Engineer: The target is a bacterial DUF1858 domain-containing protein: MITKDTPVEEILQKYDVLIYFLENGVSPFSCAGAFPQSLGKLLEIKKVKDPDAFIDGLNKLIEESTR

The starting antibody Fv, numbered sequentially along each chain, is: VH: EVQLVESGGGLVQPGGSLRLSCAASGFTSNMYSMNWVRQAPGKGLEWVGEIMVVRSYQTTHYAESVKGRFTISRDDSKNSLYLQMNSLKTEDTAVYYCARRDMVAMTPNGEYENPFPWGQGTTVTVSS VL: DIVMTQTPLSLSVTPGQPASISCKSSQSLLDDFGLTGLNWVLQKPGQSPQRLIYEVSKRDSGVPDRFSGSGSGTDFTLKISRVEAEDVGVYYCMQDYNYLTFGQGTKLEIK

Here is the predicted structure of the unmutated complex.
Amino acid sequence: MITKDTPVEEILQKYDVLIYFLENGVSPFSCAGAFPQSLGKLLEIKKVKDPDAFIDGLNKLIEESTR
Amino acid sequence: EVQLVESGGGLVQPGGSLRLSCAASGFTSNMYSMNWVRQAPGKGLEWVGEIMVVRSYQTTHYAESVKGRFTISRDDSKNSLYLQMNSLKTEDTAVYYCARRDMVAMTPNGEYENPFPWGQGTTVTVSS
Amino acid sequence: DIVMTQTPLSLSVTPGQPASISCKSSQSLLDDFGLTGLNWVLQKPGQSPQRLIYEVSKRDSGVPDRFSGSGSGTDFTLKISRVEAEDVGVYYCMQDYNYLTFGQGTKLEIK
Repeated sequence: MITKDTPVEEILQKYDVLIYFLENGVSPFSCAGAFPQSLGKLLEIKKVKDPDAFIDGLNKLIEESTR
Repeated sequence: EVQLVESGGGLVQPGGSLRLSCAASGFTSNMYSMNWVRQAPGKGLEWVGEIMVVRSYQTTHYAESVKGRFTISRDDSKNSLYLQMNSLKTEDTAVYYCARRDMVAMTPNGEYENPFPWGQGTTVTVSS
Repeated sequence: DIVMTQTPLSLSVTPGQPASISCKSSQSLLDDFGLTGLNWVLQKPGQSPQRLIYEVSKRDSGVPDRFSGSGSGTDFTLKISRVEAEDVGVYYCMQDYNYLTFGQGTKLEIK
């Protein structure tokens, strides 16, 4: 289960969910590489309006792909 | 040890086609960008295009000078990338390099290895 | 498209003397995470290009500390504190903020 404390790099390495990030306007890449901190911090930097809704949608997508 | 090896260069007439290969070895990341960069004789470096790969996702982008004529693709089975060059012009004469950067996270203190290796290059000559 | 402008295009230096190369970008290279996508690449005679400096001022592994990068926003500088014979080649600034673009190159020669 993904939480606000889950590292962004771990999420992207384990699951095919980059499109979900991009469709929500939340690119996880800097010019230095993948964002090195937690999902919660990424959502703060990107000024996501409803971080909890983003995380819930992400977990729903992951859960559906593992059924 | 990471390594990039280009191949497939040669002499071709204007309007012809050629496919270059970039073989990668020693890379372990499933998140990376791979770039084609060329250098005309006596000239500077010019970016040609990029493929970005994240697990199963990929996207490509091209310089305006080659858009519609060049296509970057990935080998389904191996760590190889291709540059398909169609409708070649004399201006495409160059040494072609591939260069790869893994999209790995940087540590908070900035101590990390983020190498950006380049291959040795392969020469394309477009001449009548 | 991000345009990178280098000056000078050629530089002839006595060994042991400093060298300085300027690079200007047509737009800011600072990303949302506070990192700046400016790199320096060296192509020695007969060799493939190799990166020296990334993120403005960070040296790649094995790059001597006589190489230093500085700058911010759109204005960047590469300095070599004491030029050695092995430093000859063409130096390019390269942005990786949005795809890649290169400056025209600065040819460094020993006098």

Analyst: All structures and binding effects here are computed rather than measured.

Engineer: How would binding shift with heavy Met106→Leu/light Phe33→Lys/light Gly37→Gln/light Tyr97→Val?

Analyst: It would likely weaken greatly. Light Phe33 originally nestles against target Phe29, Phe35, Leu42 and Ile45, a greasy patch that probably suits lysine poorly. No reliable pose emerges, however, and the blame cannot be divided.

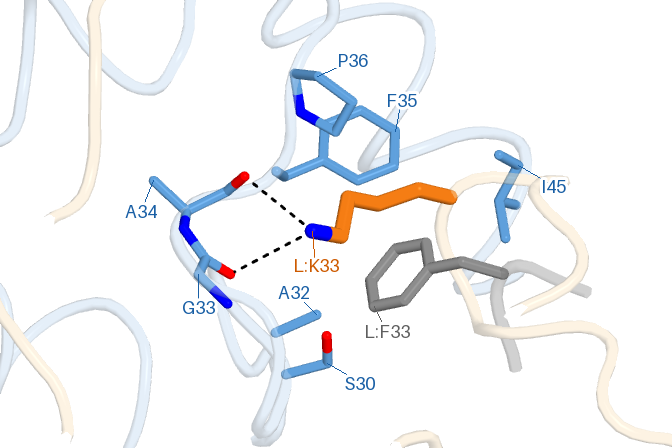
Light Phe33→Lys is shown near target Phe35 and Ile45, with the old side chain gray, the new orange and target residues blue. Here and below, any dashes link polar atoms that lie close in one sampled model; a bond that most other predictions lack is treated as absent in the text.

Engineer: Good or bad for binding: light Phe33→Trp?

Analyst: Neither, by prediction. The larger ring keeps target Phe29 and Phe35, leaving Leu42, Ile45 and Lys46 for loop residues including Pro28 and Pro36, apparently an even trade. The starting design remains the running best.

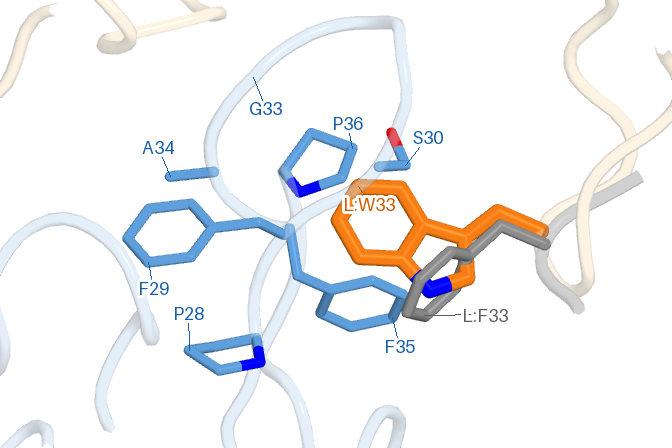
Light Phe33→Trp is shown with target Pro28, Phe29, Phe35 and Pro36.

Engineer: Would light Asp31→Val/light Asp32→Gln make a stronger or weaker binder?

Analyst: Much weaker, the predictions say. These CDR-L1 aspartates respectively supply a hydrogen bond to the target Cys31 backbone and a salt bridge to target Lys46. Valine's side chain cannot hydrogen-bond and glutamine is uncharged, which may explain why no dependable pose appears.

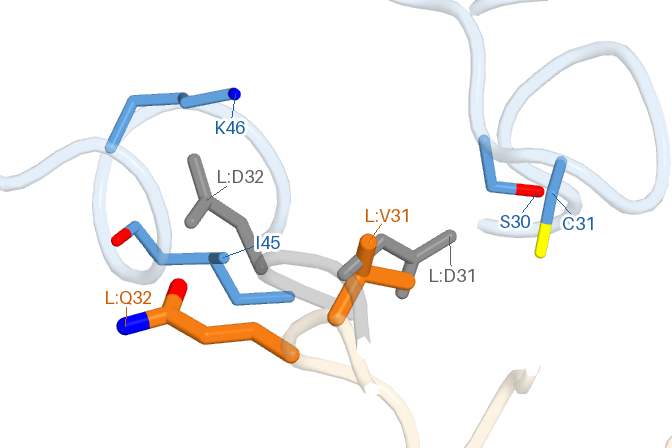
Light Asp31→Val/light Asp32→Gln is overlaid on the earlier pose beside target Cys31 and Lys46.

Engineer: How would binding respond to light Asp96→Ser?

Analyst: It would probably strengthen. The CDR-L3 aspartate only grazes target Cys31, whereas serine hydrogen-bonds to its backbone. A small neutral hydroxyl seems to fit better, even though some heavy-chain bonds to target Gln13 and Asp16 disappear. This becomes the running best.

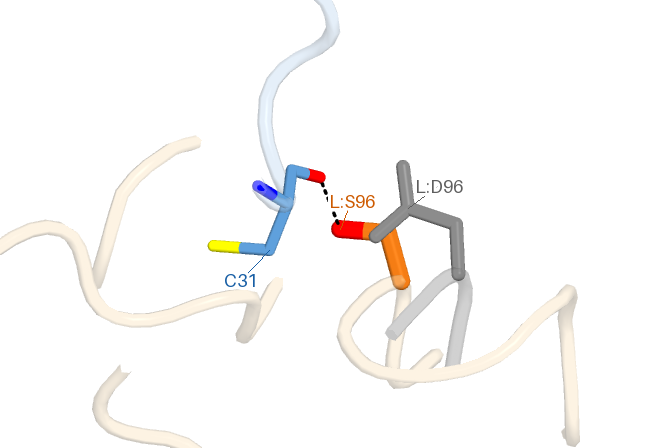
Light Asp96→Ser is shown beside target Cys31.

Engineer: Is heavy Met31→His/heavy Arg55→Tyr/heavy Tyr57→Val/heavy Met106→Asn good or bad?

Analyst: Very bad, as modelled. The pose moves, heavy position 55 lets go of target Gln13, Tyr15 and Asp16, and heavy position 57 leaves target Leu18, Ile19 and Leu22. Losing these CDR-H2 footholds plausibly contributes.

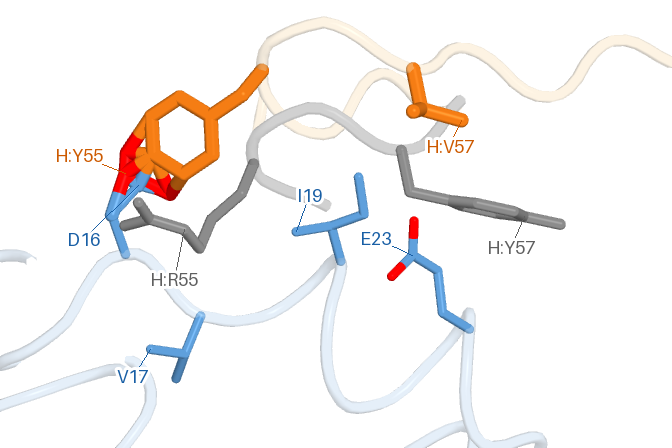
Heavy Arg55→Tyr/heavy Tyr57→Val appears near target Asp16 and Ile19, with the old binder overlaid on the new pose.

Engineer: Stronger or weaker with heavy Met52→Thr/heavy Arg55→Leu/heavy Tyr57→Asp/heavy Ala105→Tyr?

Analyst: Likely far weaker. There is no trustworthy pose, but heavy Asp57 would bring charge to hydrophobic target Leu18 and Ile19, and heavy Leu55 cannot reproduce arginine's hydrogen bond to target Gln13.

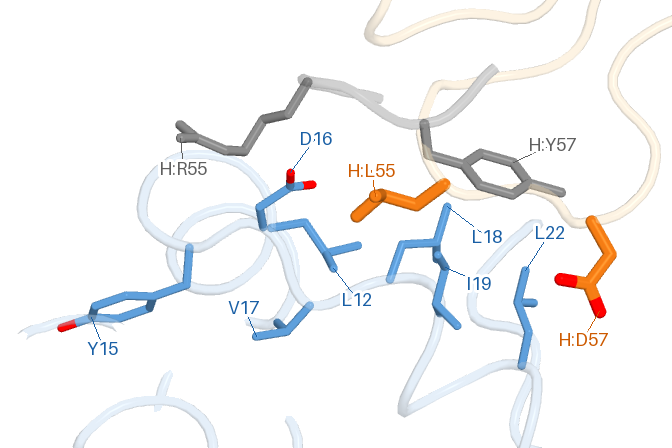
Heavy Arg55→Leu/heavy Tyr57→Asp is overlaid on the earlier pose near target Asp16, Leu18 and Ile19.

Engineer: What would heavy Arg55→Ile/heavy Pro108→Leu/light Asp31→Lys/light Ser96→Phe do to binding?

Analyst: It would likely weaken it sharply. The substitutions remove side chains that hydrogen-bond to the backbone of target Gln13 and Cys31. Without a credible new pose, that explanation stays tentative.

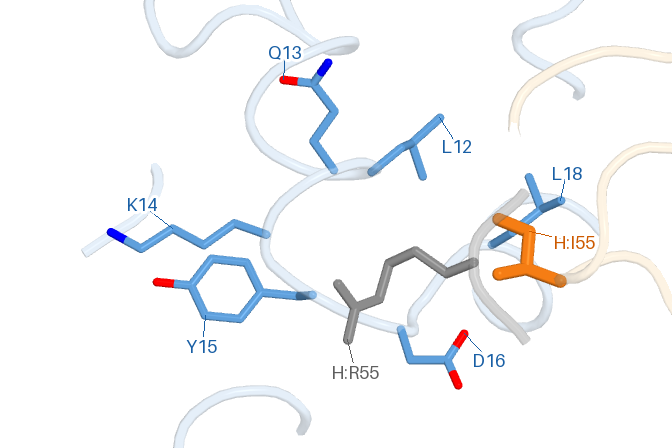
Heavy Arg55→Ile is overlaid on the earlier pose near target Gln13 through Asp16.

Engineer: Good or bad: heavy Ser56→Asn/heavy Arg101→Asp/heavy Asp102→Glu/light Gly37→Glu?

Analyst: Predicted to be very bad. In the running best, heavy Ser56 bonds to target Asp16, and the other positions border target Cys31 through Gly33. Extra negative charge beside that uncharged loop may be costly, though no pose is firm enough to tell.

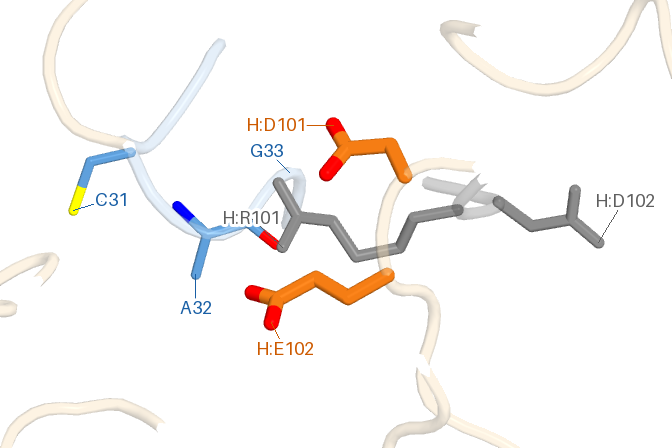
Heavy Arg101→Asp/heavy Asp102→Glu is overlaid on the earlier pose beside target Cys31, Ala32 and Gly33.

Engineer: Would you call light Gly37→Ile alone stronger or weaker?

Analyst: Much weaker, by prediction. Isoleucine gains contact with target Ala32, but light Asp31 loses its bond to target Cys31 and heavy Met52 leaves target Phe29. Bulk here probably disturbs how the target loop sits, consistent with the glutamine and glutamate designs.

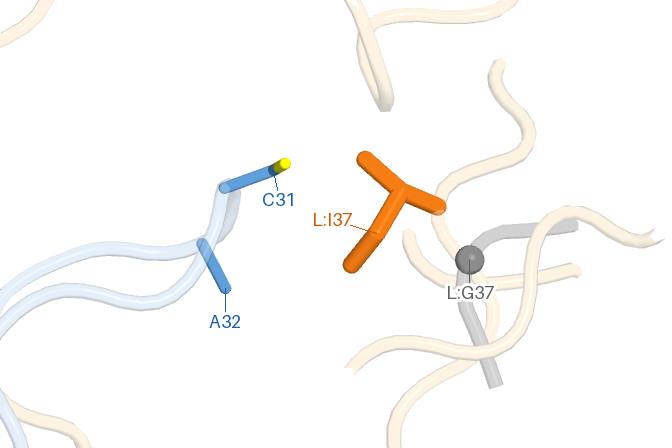
Light Gly37→Ile is shown with target Cys31 and Ala32.

Engineer: How would binding shift with light Leu35→Phe/light Thr36→Trp?

Analyst: It would probably not shift. Light Phe35 rests against target Ser30, Ala32 and Pro36, where leucine made little contact, while light Trp36 only brushes target Cys31. The added contacts bring no clear benefit, so neither substitution is kept.

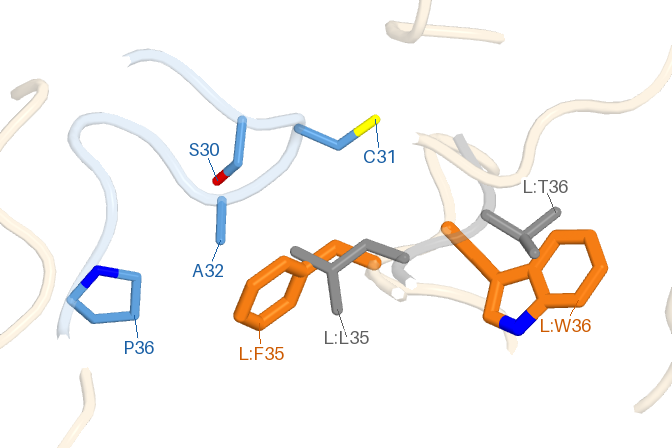
Light Leu35→Phe/light Thr36→Trp is shown with target Ser30, Cys31, Ala32 and Pro36.

Engineer: Good or bad for binding: heavy Met34→Thr/heavy Ala105→Leu?

Analyst: Good, as computed. Heavy Leu105 in CDR-H3 keeps its backbone hydrogen bond to target Glu9 and reaches target Ala32 and Gly33, small residues that a longer nonpolar side chain may cover better. Heavy position 34 has no consistent contact either way, but could act indirectly. Both join the running best.

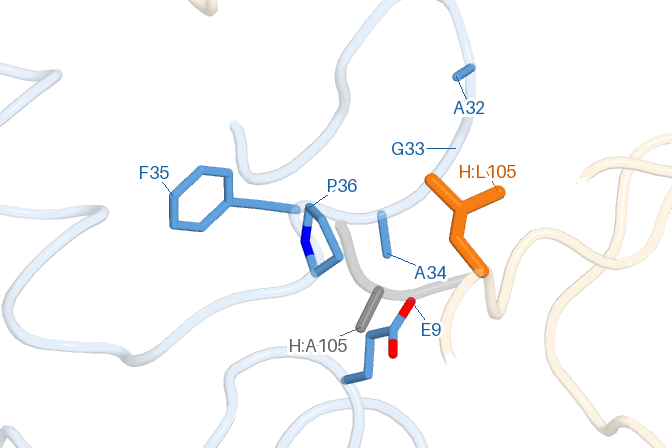
Heavy Ala105→Leu is shown with target Glu9, Ala32 and Gly33.

Engineer: Stronger or weaker with heavy Ser33→Tyr/heavy Arg55→Gly/heavy Met103→Phe/light Leu35→Phe?

Analyst: Expected to be far weaker. Glycine forfeits heavy Arg55's hydrogen bonds to target Gln13 and Lys14 and its salt bridge with target Asp16. Heavy Phe103 still meets target Phe29 but lacks the backbone pairing with target Ala34. New packing apparently cannot repay these polar losses.

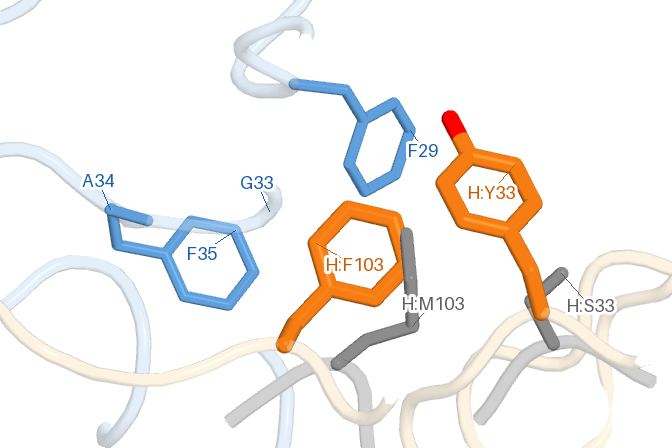
Heavy Ser33→Tyr/heavy Met103→Phe is shown with target Phe29, Gly33, Ala34 and Phe35.

Engineer: How would binding change with heavy Met31→Leu/heavy Leu105→Phe/heavy Met106→Arg/heavy Asn114→Gly?

Analyst: It would likely fall steeply. Heavy positions 105 and 106 both lose their backbone hydrogen bonds to target Glu9, along with packing against target Ala32, Gly33 and Pro36. Heavy Leu31 retains target Leu12, so CDR-H3 is the likelier culprit.

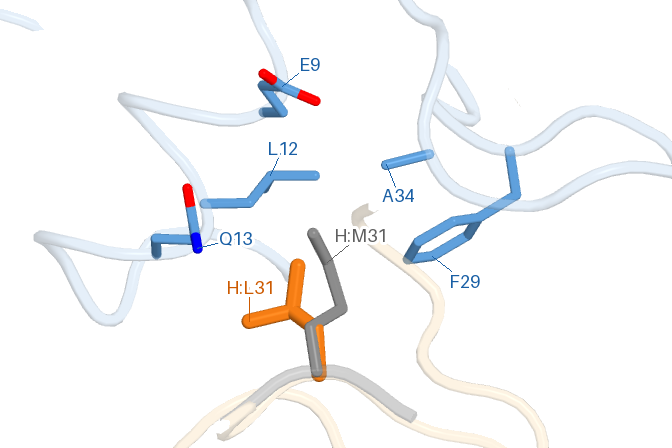
Heavy Met31→Leu is shown with target Leu12, Gln13 and Ala34.

Engineer: Is heavy Met52→Leu/heavy Arg101→Lys/light Leu35→Phe/light Tyr97→Phe good or bad?

Analyst: Good, the predictions say. Heavy Leu52 keeps target Phe29, heavy Lys101 bonds to the backbone of target Ala32 instead of Cys31, and light Phe97 stays peripheral. Light Phe35 and heavy Leu105 both gain target Pro36, perhaps enclosing the loop better. Light Phe35 also appears in designs that do not improve, so credit belongs to the set, which enters the running best.

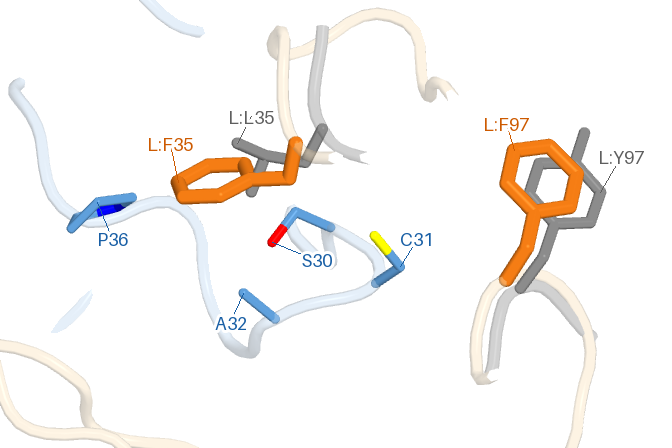
Light Leu35→Phe/light Tyr97→Phe is shown with target Ser30, Cys31, Ala32 and Pro36.

Engineer: Would heavy Tyr57→Lys/heavy Leu105→Lys/light Asp31→Ile/light Phe97→Ser be stronger or weaker?

Analyst: Probably weaker. Heavy Lys105 holds target Glu9 but gives up Gly33 and Pro36, and light Ile31 loses the bond to target Cys31. Heavy Lys57 still lies against target Leu18 and Ile19, suggesting that the looser grip on the loop matters more.

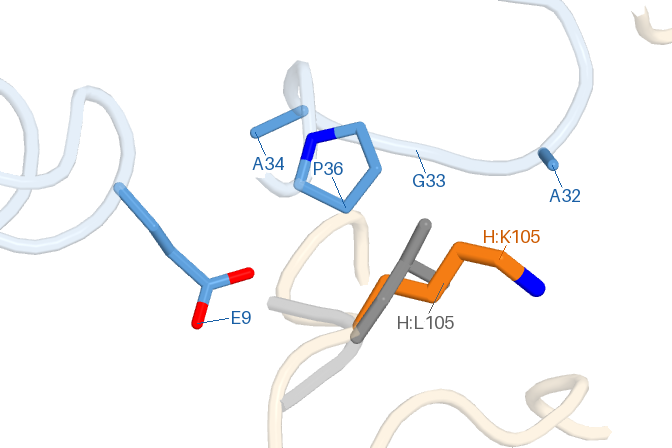
Heavy Leu105→Lys is shown with target Glu9, Ala32, Gly33 and Pro36.

Engineer: How would binding shift with heavy Ser56→Arg/heavy Tyr57→Leu/heavy Lys101→Tyr/light Glu55→Ile?

Analyst: It would probably stay comparable. Heavy Arg56 adds a salt bridge to target Asp16 and heavy Leu57 keeps target Leu18, but hydrogen bonds from heavy 101 to target Ala32 and heavy 106 to target Glu9 vanish. Gains and losses may cancel, and the running best stands.

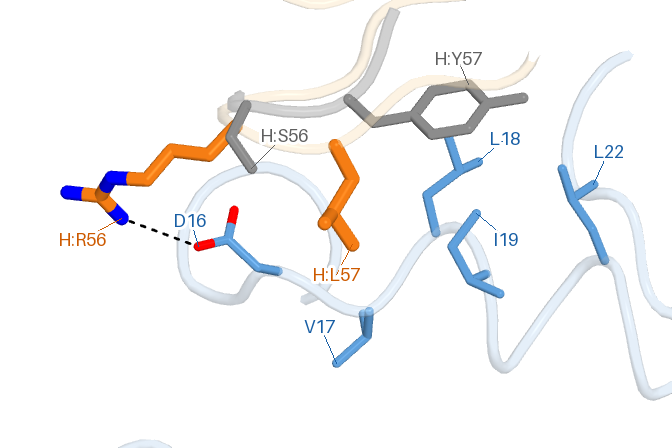
Heavy Ser56→Arg/heavy Tyr57→Leu is shown with target Asp16, Val17, Leu18 and Ile19.

Engineer: Which design is best overall?

Analyst: The one carrying heavy Met34→Thr/heavy Met52→Leu/heavy Arg101→Lys/heavy Ala105→Leu/light Leu35→Phe/light Asp96→Ser/light Tyr97→Phe, predicted to bind far better than the start: VH: EVQLVESGGGLVQPGGSLRLSCAASGFTSNMYSTNWVRQAPGKGLEWVGEILVVRSYQTTHYAESVKGRFTISRDDSKNSLYLQMNSLKTEDTAVYYCARKDMVLMTPNGEYENPFPWGQGTTVTVSS VL: DIVMTQTPLSLSVTPGQPASISCKSSQSLLDDFGFTGLNWVLQKPGQSPQRLIYEVSKRDSGVPDRFSGSGSGTDFTLKISRVEAEDVGVYYCMQSFNYLTFGQGTKLEIK

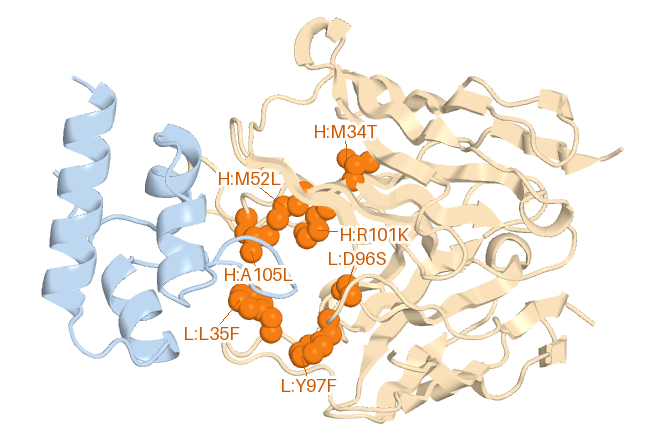
The final complex shows the target pale blue, the binder pale orange and side chains differing from the start as orange spheres.

Engineer: What does this target want from a binder?

Analyst: The predictions favor surrounding the target's Phe29 to Pro36 loop with nonpolar side chains at heavy 52, 103, 105 and 106 and aromatics at light 33 and 35. Light Asp31, light Ser96 and heavy Lys101 hydrogen-bond to that loop's backbone, with the serine the only improvement isolated by itself.

Around the loop, they favor heavy Arg55 along target Gln13 to Asp16, hydrophobic bulk at heavy 57 against target Leu18, CDR-H3 backbone bonds to target Glu9, and light Asp32 opposite target Lys46. They argue against bulk at light Gly37 and, from combined substitutions only, against replacing heavy Arg55 or light Asp31.